The target is a DUF6285 domain-containing protein from Pseudomonadota, possibly just one domain of it: MINQPDGAALLDVARRTLMEQLLPVLPPDEAYAARMVARAMGIAARELQQGPAYHTDTASAIARFLQQAGLGDLPADERTLDRLIRERRLSEQDQPALAELLMALTRRKLALSNPRFPS

The starting design is a 72-residue minibinder: SSEKEEAGQLIEELEGMVKENPEDAELQLGIKPDSPERKKFFKVAKKAKKLVKKGKLEKAFEILEDFFDEIQ

Here is the predicted structure of the unmutated complex.
């Protein structure tokens, strides 16, 4: 192999090696843990492939929502959003935009879990 | 509307993950296999889908977020 792969490609090689060579020889009691490790590698690889653009899109969406809600001075991150929801600092007129934002964040979790795995 | 349809599909995709991909459900959602939290998730998801049908999208995803916060 001439090229050194990036971090996502290295994780994918490690994940495939675990699933194809190690998992089949593990006792059944260990199989779930091995699949967990493989899933974590896949998630991390997909997150690395999405990189700063993924985080910028999320932060931009939160920032636009916060500015629309009159809270543009607050940090545009998920911790701040969760705190505002728990403290009920968001008005009723912001509810449609909040729902759209929460759905987008949920879609992100699902997209990172998509396995790329031959059978 | 198309937003209601998308919201319902998203909840069903979460349900599919919990039903069919226990490793991903634990890693991404915090739901362990064969747990009381798993049973409660399906009850909360059912309520959220009813709220979506009524057009109460914000409340639907709030009860899901409350559930995920509770099990952490």
């Amino acid at each position: 192999m001439i090229n050194q792969p990036d971090g996502a490609a290295l994780l994918d090689v490690a994940r495939r090696t675990l699933m194809e060579q190690l998992l089949p020889v593990l006792p059944p009691d260990e199989a779930y843990a091995a699949r967990m490790v493989a899933r974590a590698m896949g998630i991390a690889a997909r997150e690395l492939q999405q990189g700063p653009a993924y985080h910028t899109d999320t932060a931009s969406a939160i920032a636009r929502f916060l500015q629309q809600a009159g809270l543009g001075d607050l940090p545009a991150d998920e911790r701040t959003l969760d705190r505002l929801i728990r403290e009920r600092r968001l008005s009723e007129q912001d509810q449609p935009a909040l729902a759209e934002l929460l759905m987008a964040l949920t879609r992100r979790k699902l997209a990172l879990s998509n396995p790329r795995f031959p059978s | 509307s198309s937003e209601k349809e998308e919201a319902g599909q998203l909840i069903e995709e979460l349900e599919g993950m919990v039903k069919e991909n226990p490793e991903d459900a634990e890693l991404q959602l915090g739901i362990k296999p064969d747990s009381p939290e798993r049973k409660k998730f399906f009850k909360v998801a059912k309520k959220a889908k009813k709220l979506v049908k009524k057009g109460k999208l914000e409340k639907a995803f709030e009860i899901l977020e409350d559930f995920f916060d509770e099990i952490q």

The site is largely helical. Binder helix 1 lies along target M103, T106, R107 and L110, while helix 2 covers target Y32, R35, M36, R39, A40 and I43 and reaches K109 and S113. Binder helix 4 meets target Q95, L98, L102 and M103. Nothing here has been measured: the structures and all changes in binding are computed predictions. Each mutant is made from, and compared with, the best design so far, called the template.

What happens with D to Q at position 69, in binder helix 4?

The mutant is predicted to bind much more tightly and becomes the template. D69 has no lasting partner, whereas Q69 rests against target E78 and D82. A neutral amide can probably settle beside these acids where a carboxylate is repelled. Binder L29 also picks up target K109, and binder F61 reaches target T106.

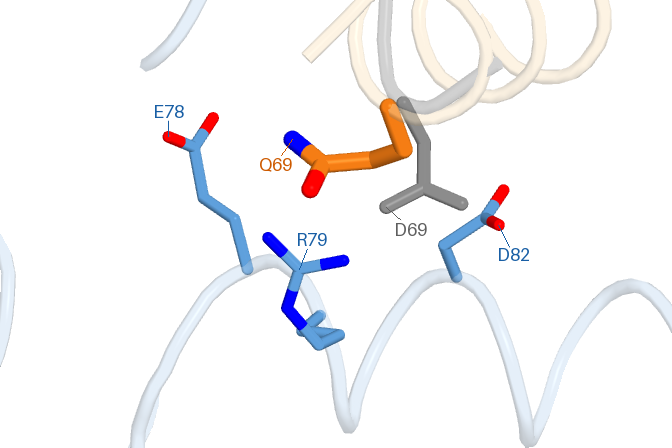
D to Q at position 69 near target E78, R79 and D82, with the old binder overlaid on the new pose, the old side chain gray, the new one orange and target residues blue. In every panel, a dashed line is a polar contact in that particular model; the text counts only contacts that most of the models share.

How does the binder respond to G to I at position 16, M to Y at 17 and F to E at 68?

Together they are predicted to diminish binding sharply. In the template, M17 touches target L110, F68 touches target K109, and G16 has no regular contact. The mutant cannot be placed reliably on the target. Crowding in helix 1 or the new acid in helix 4 could be responsible.

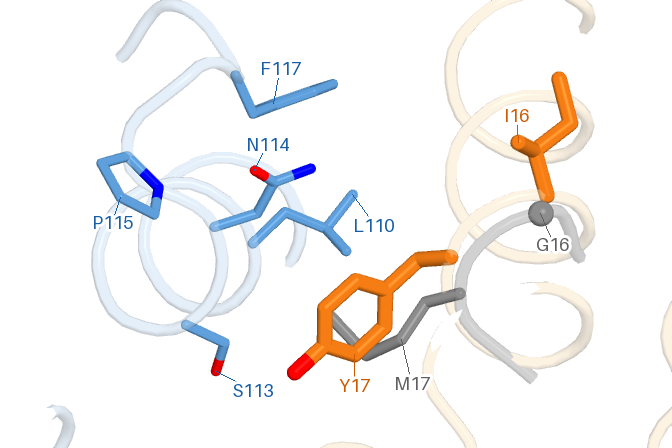
M to Y at position 17 and G to I at 16, near target L110, S113 and F117.

What about D to Y at position 24, D to E at 66 and Q to E at 69?

This mutant is predicted to bind far more weakly, and its placement is uncertain. The template's D24, in helix 2, forms a salt bridge with target R39, as its D66 does with target R86. Tyrosine cannot supply that charge, and E69 returns an acid to the neighborhood of target E78 and D82. Either could hurt.

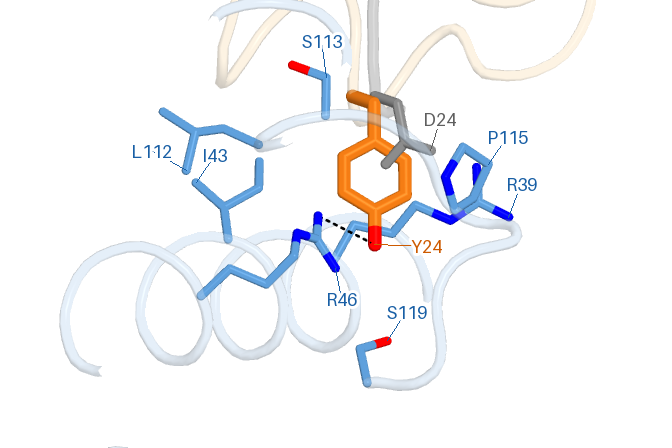
D to Y at position 24, near target R39, I43 and S113.

Does Q to L at position 72, the binder's C terminus, matter?

Yes, it is predicted to diminish binding greatly. Q72 only grazes target R79, and L72 has no stable partner. Elsewhere, binder D66 loses its salt bridge to target R86, and binder L29 and E65 let go of target K109 and L102, respectively. Helix 4 may shift, but the local contacts do not explain so large an effect.

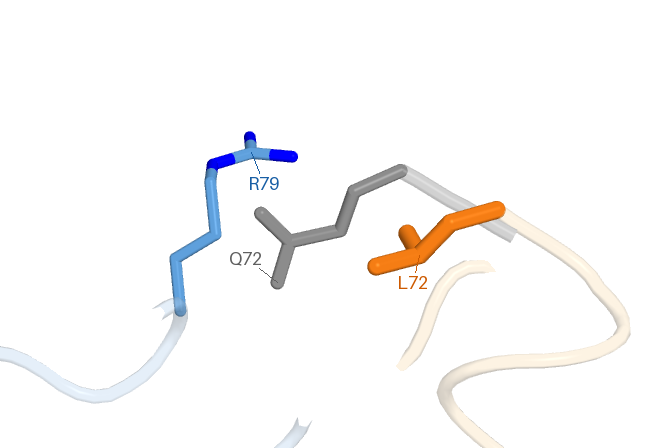
Q to L at position 72, beside target R79.

What does E to D at position 6 do in helix 1?

Predicted binding is about the same, and the template keeps E6. Glutamate forms a salt bridge with target R107 that the shorter aspartate does not maintain, so this ion pair seems to contribute little.

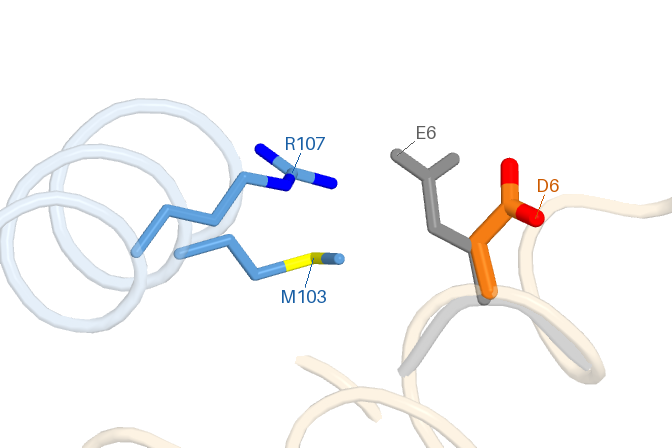
E to D at position 6, with target M103 and R107.

Suppose helix 2 takes P to K at position 22, E to F at 23 and L to E at 27. What follows?

The mutant is predicted to bind much more weakly, with no dependable docked structure. In the template, P22 contacts target Y32, E23 pairs with target R35, and L27 nestles among target M36, R39, A40 and I43. Putting a charge into that mostly nonpolar patch is a plausible cause, though the replacements cannot be separated.

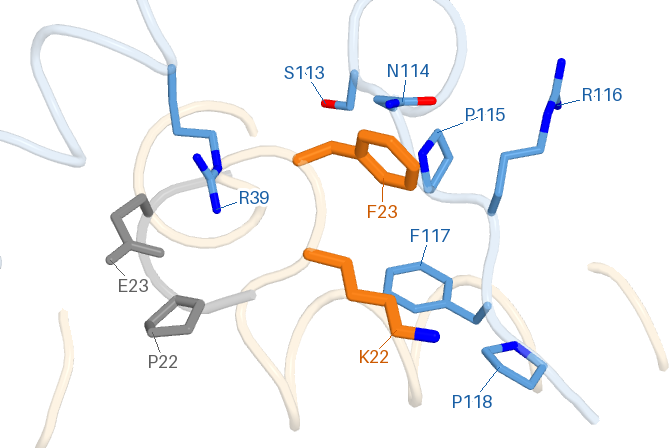
E to F at position 23 and P to K at 22, overlaid on the template's pose, with target R39, S113 and F117.

And if E to F at position 23 comes with A to S at 7 and F to Y at 68?

This set is predicted to diminish binding. F23 keeps the glutamate's neighbors, target Y32, R35, M36 and R39, but cannot form its salt bridge. S7 only brushes target M103, against which alanine sat, and Y68 gives up target K109. Binder P22 and P33 also lose target Y32. Because a pose survives here, F23 alone probably does not explain the previous mutant's uncertain placement.

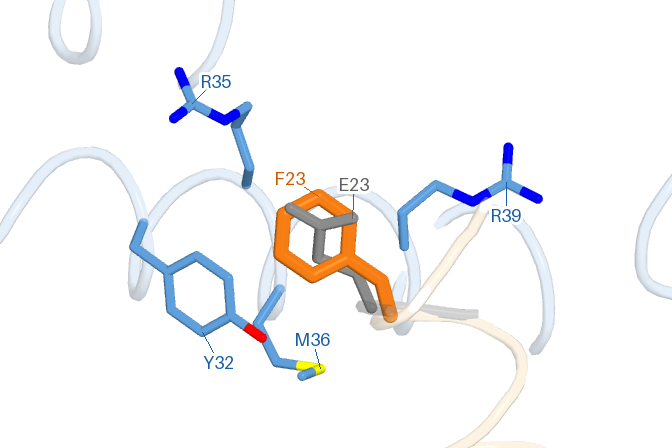
E to F at position 23, among target Y32, R35, M36 and R39.

How do E to D at position 23, L to I at 27 and F to W at 61 fare?

The design is predicted to bind far more weakly, and no trustworthy pose emerges. Each replacement preserves chemical class while changing shape at a well-engaged position. D23 has less reach toward target R35, I27 branches closer to the backbone, and W61 needs more room where F61 meets target L102, M103 and T106. Exact fit appears to matter for at least one of them.

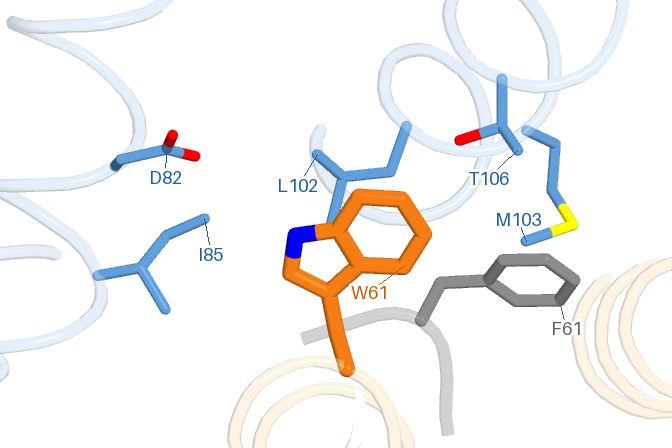
F to W at position 61, near target L102, M103 and T106.

What comes of L to Y at position 14, E to F at 23 and E to D at 26?

These are predicted to diminish binding severely, leaving the complex ill defined. The template's L14 lies against target T106 and L110, and its E26 hydrogen-bonds to target Y32. Tyrosine may be too bulky and aspartate too short, while F23 again removes the charge facing target R35.

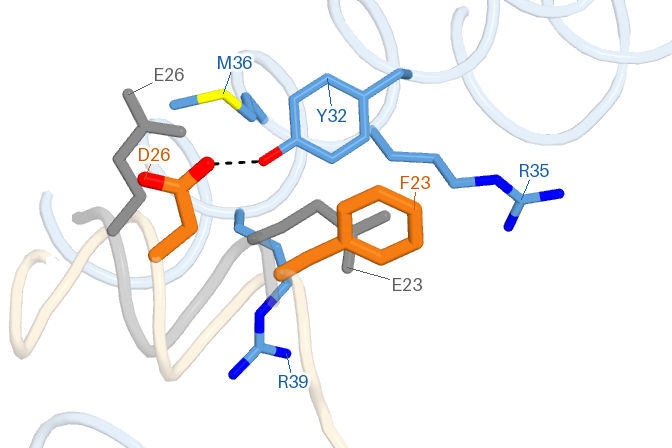
E to F at position 23 and E to D at 26, with target Y32, R35, M36 and R39.

What is the effect of E to F at position 65, in helix 4?

It is predicted to boost binding, and F65 joins Q69 in the template. E65 touches target L102 but holds its negative charge near target E78. The ring keeps L102 and spreads across target E78, L81, D82 and I85. The gain likely comes from both relieving repulsion and covering nonpolar surface.

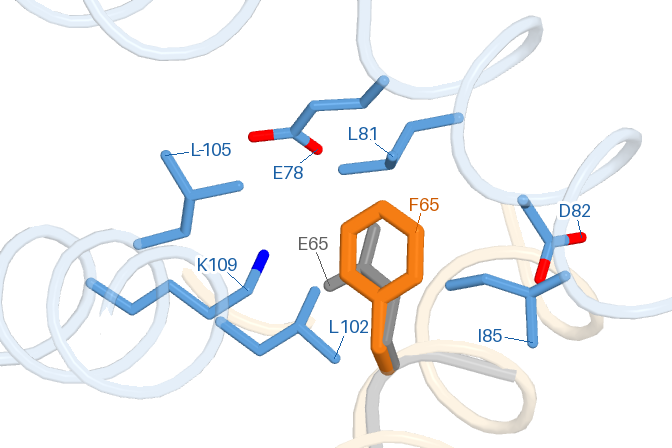
E to F at position 65, among target E78, L81, D82, I85 and L102.

One turn away, what does E to T at position 62 change?

Predicted binding is essentially unchanged, so E62 stays. Glutamate lies along target I85, L98 and L102, which the shorter threonine only skims. Close contact here apparently adds little, or its loss is offset by removing a charge from nonpolar surroundings.

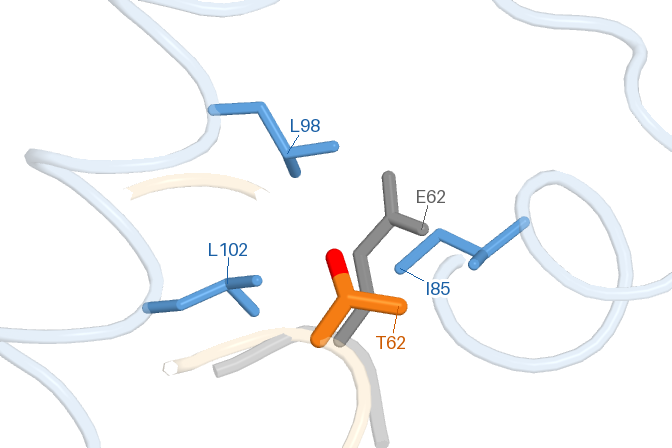
E to T at position 62, with target I85, L98 and L102.

How does helix 1 take L to K at position 14?

With this replacement alone, the binder is predicted to bind much more weakly and cannot be docked convincingly. Leucine covers target T106 and L110, where lysine would probably have to bury an unpaired charge.

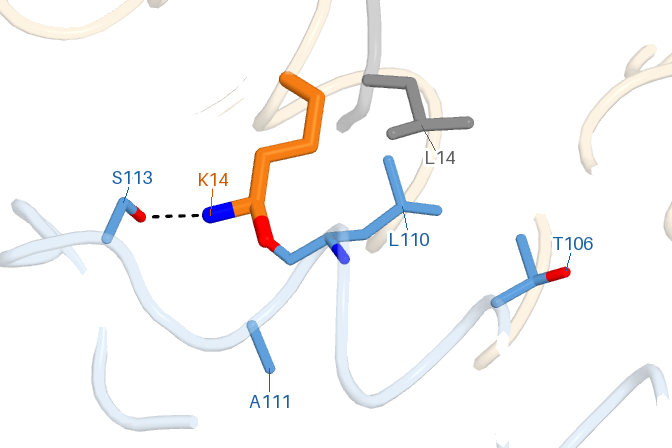
L to K at position 14, near target T106 and L110.

What results from L to D at position 10, M to F at 17 and E to A at 62?

The combination is predicted to diminish binding substantially. D10 gains a salt bridge with target R107 but abandons leucine's contacts with target M103 and T106. F17 meets target S113 and N114 instead of L110, and A62 scarcely reaches target I85 and L102. The new ion pair seems a poor trade for the nonpolar contact lost across these positions.

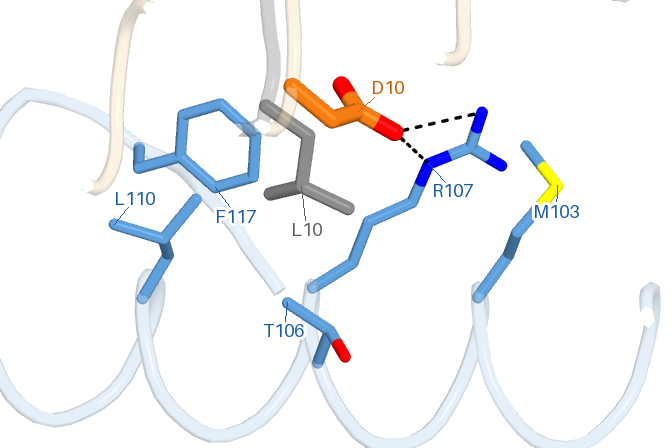
L to D at position 10, with target M103, T106 and R107.

Where do N to T at position 21, L to F at 29 and F to A at 61 lead?

The mutant is predicted to bind far more weakly. T21, in a loop, makes fuller contact with target R39, and F29 adds target T106 to its contact with K109. However, A61 reaches only target A99 and M103, losing L102 and T106, and binder E58 and E62 come away from target L98. A hollow left by the missing ring is the likeliest cause, although it is not tested alone.

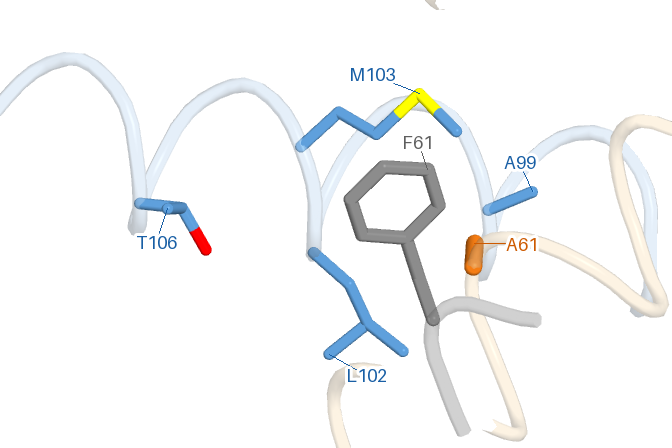
F to A at position 61, with target A99, L102, M103 and T106.

What about E to A at position 13, D to K at 66 and F to R at 68?

This mutant is predicted to bind more tightly, and all three replacements enter the template. E13 hardly meets target L110, whereas A13 sits against both L110 and the target's loop residue F117. K66 gives up the salt bridge to target R86 but stays in contact, with a backbone hydrogen bond, and no longer presents an acid to target D82. R68 forms a salt bridge with target E78 while still touching target K109, despite their shared positive charge. A better charge match to the acidic patch may explain the gain, but A13 could contribute too.

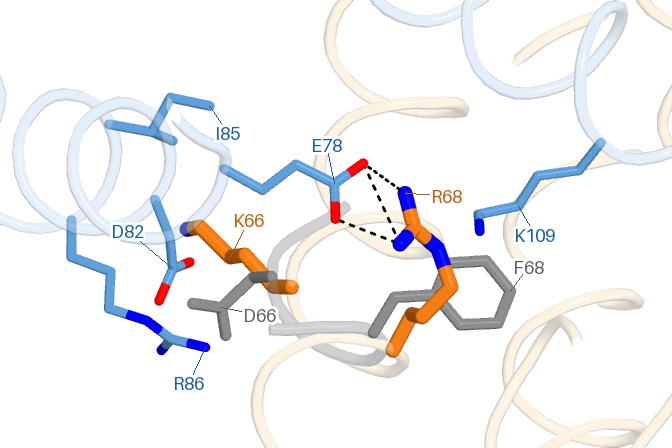
D to K at position 66 and F to R at 68, with target E78, D82, R86 and K109.

How does the design respond to L to V at position 27, Q to W at 28 and E to W at 70?

They are predicted to diminish binding and are not kept. V27 retains target M36 and A40 but falls short of R39 and I43. W28 adds target L112 and still hydrogen-bonds to target S113, yet loses the hydrogen bonds Q28 makes with target K109. W70 touches target K109, where E70 only grazed target R86. The added bulk seems not to make up for a poorer fit along helix 2.

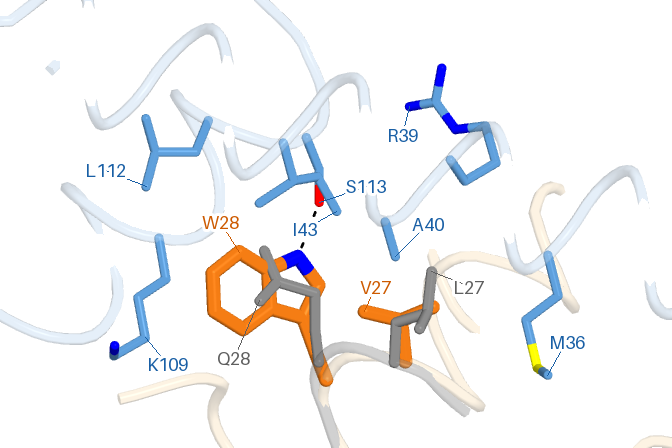
Q to W at position 28 and L to V at 27, with target M36, I43, K109 and S113.

What does A to V at position 7 do?

The mutant is predicted to bind much more weakly, so alanine stays. Both side chains touch target M103, but with valine, binder E6, L10 and L27 lose target M103, F117 and I43, respectively. The branched side chain may wedge helix 1 away from the surface.

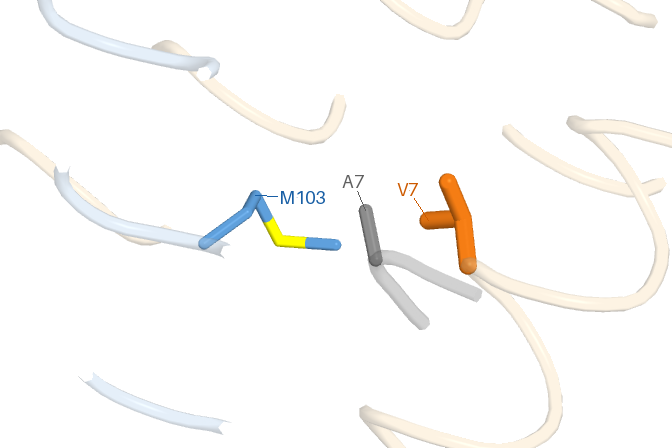
A to V at position 7, against target M103.

The best design overall carries A13, F65, K66, R68 and Q69, and is predicted to bind much more tightly than the starting design, with a confidently modelled interface. Its sequence is: SSEKEEAGQLIEALEGMVKENPEDAELQLGIKPDSPERKKFFKVAKKAKKLVKKGKLEKAFEILFKFRQEIQ

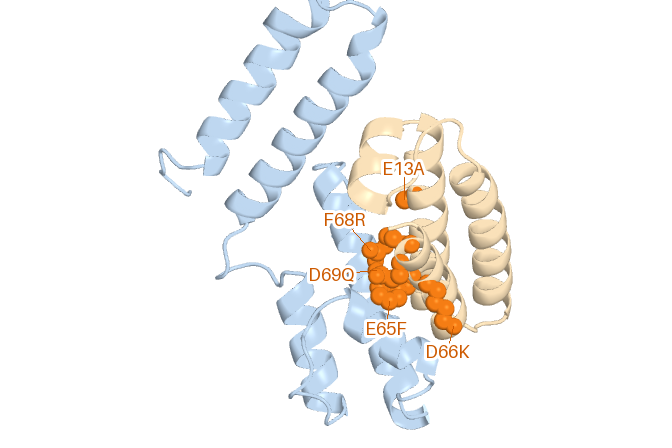
The whole final complex, with the target pale blue, the binder pale orange and side chains that differ from the start as orange spheres.

The predictions favor a binder with a closely fitted nonpolar face. On helix 1, that means a small alanine at 7 against target M103 and leucine at 14 against target T106 and L110. On helix 4, it means phenylalanine at 65 over target L81, I85 and L102. Single replacements support these choices, while the case for binder L10, A13, M17, L27 and F61 rests on combined ones.

Around that face, the favored polar residues follow the target's charges. Binder E23 and D24 answer target R35 and R39, and binder E26 and Q28 supply hydrogen bonds to target Y32, K109 and S113. Near target E78 and D82, neutral or basic side chains are preferred: Q69 on its own evidence, K66 and R68 as part of a group. Binder positions 6 and 62 tolerate the shorter aspartate and threonine, respectively, while Q72 is best kept, for unclear reasons. The predictions discourage acids facing the acidic patch, charges in the nonpolar face, extra bulk at position 7, and assuming that a chemically similar side chain will fit equally well.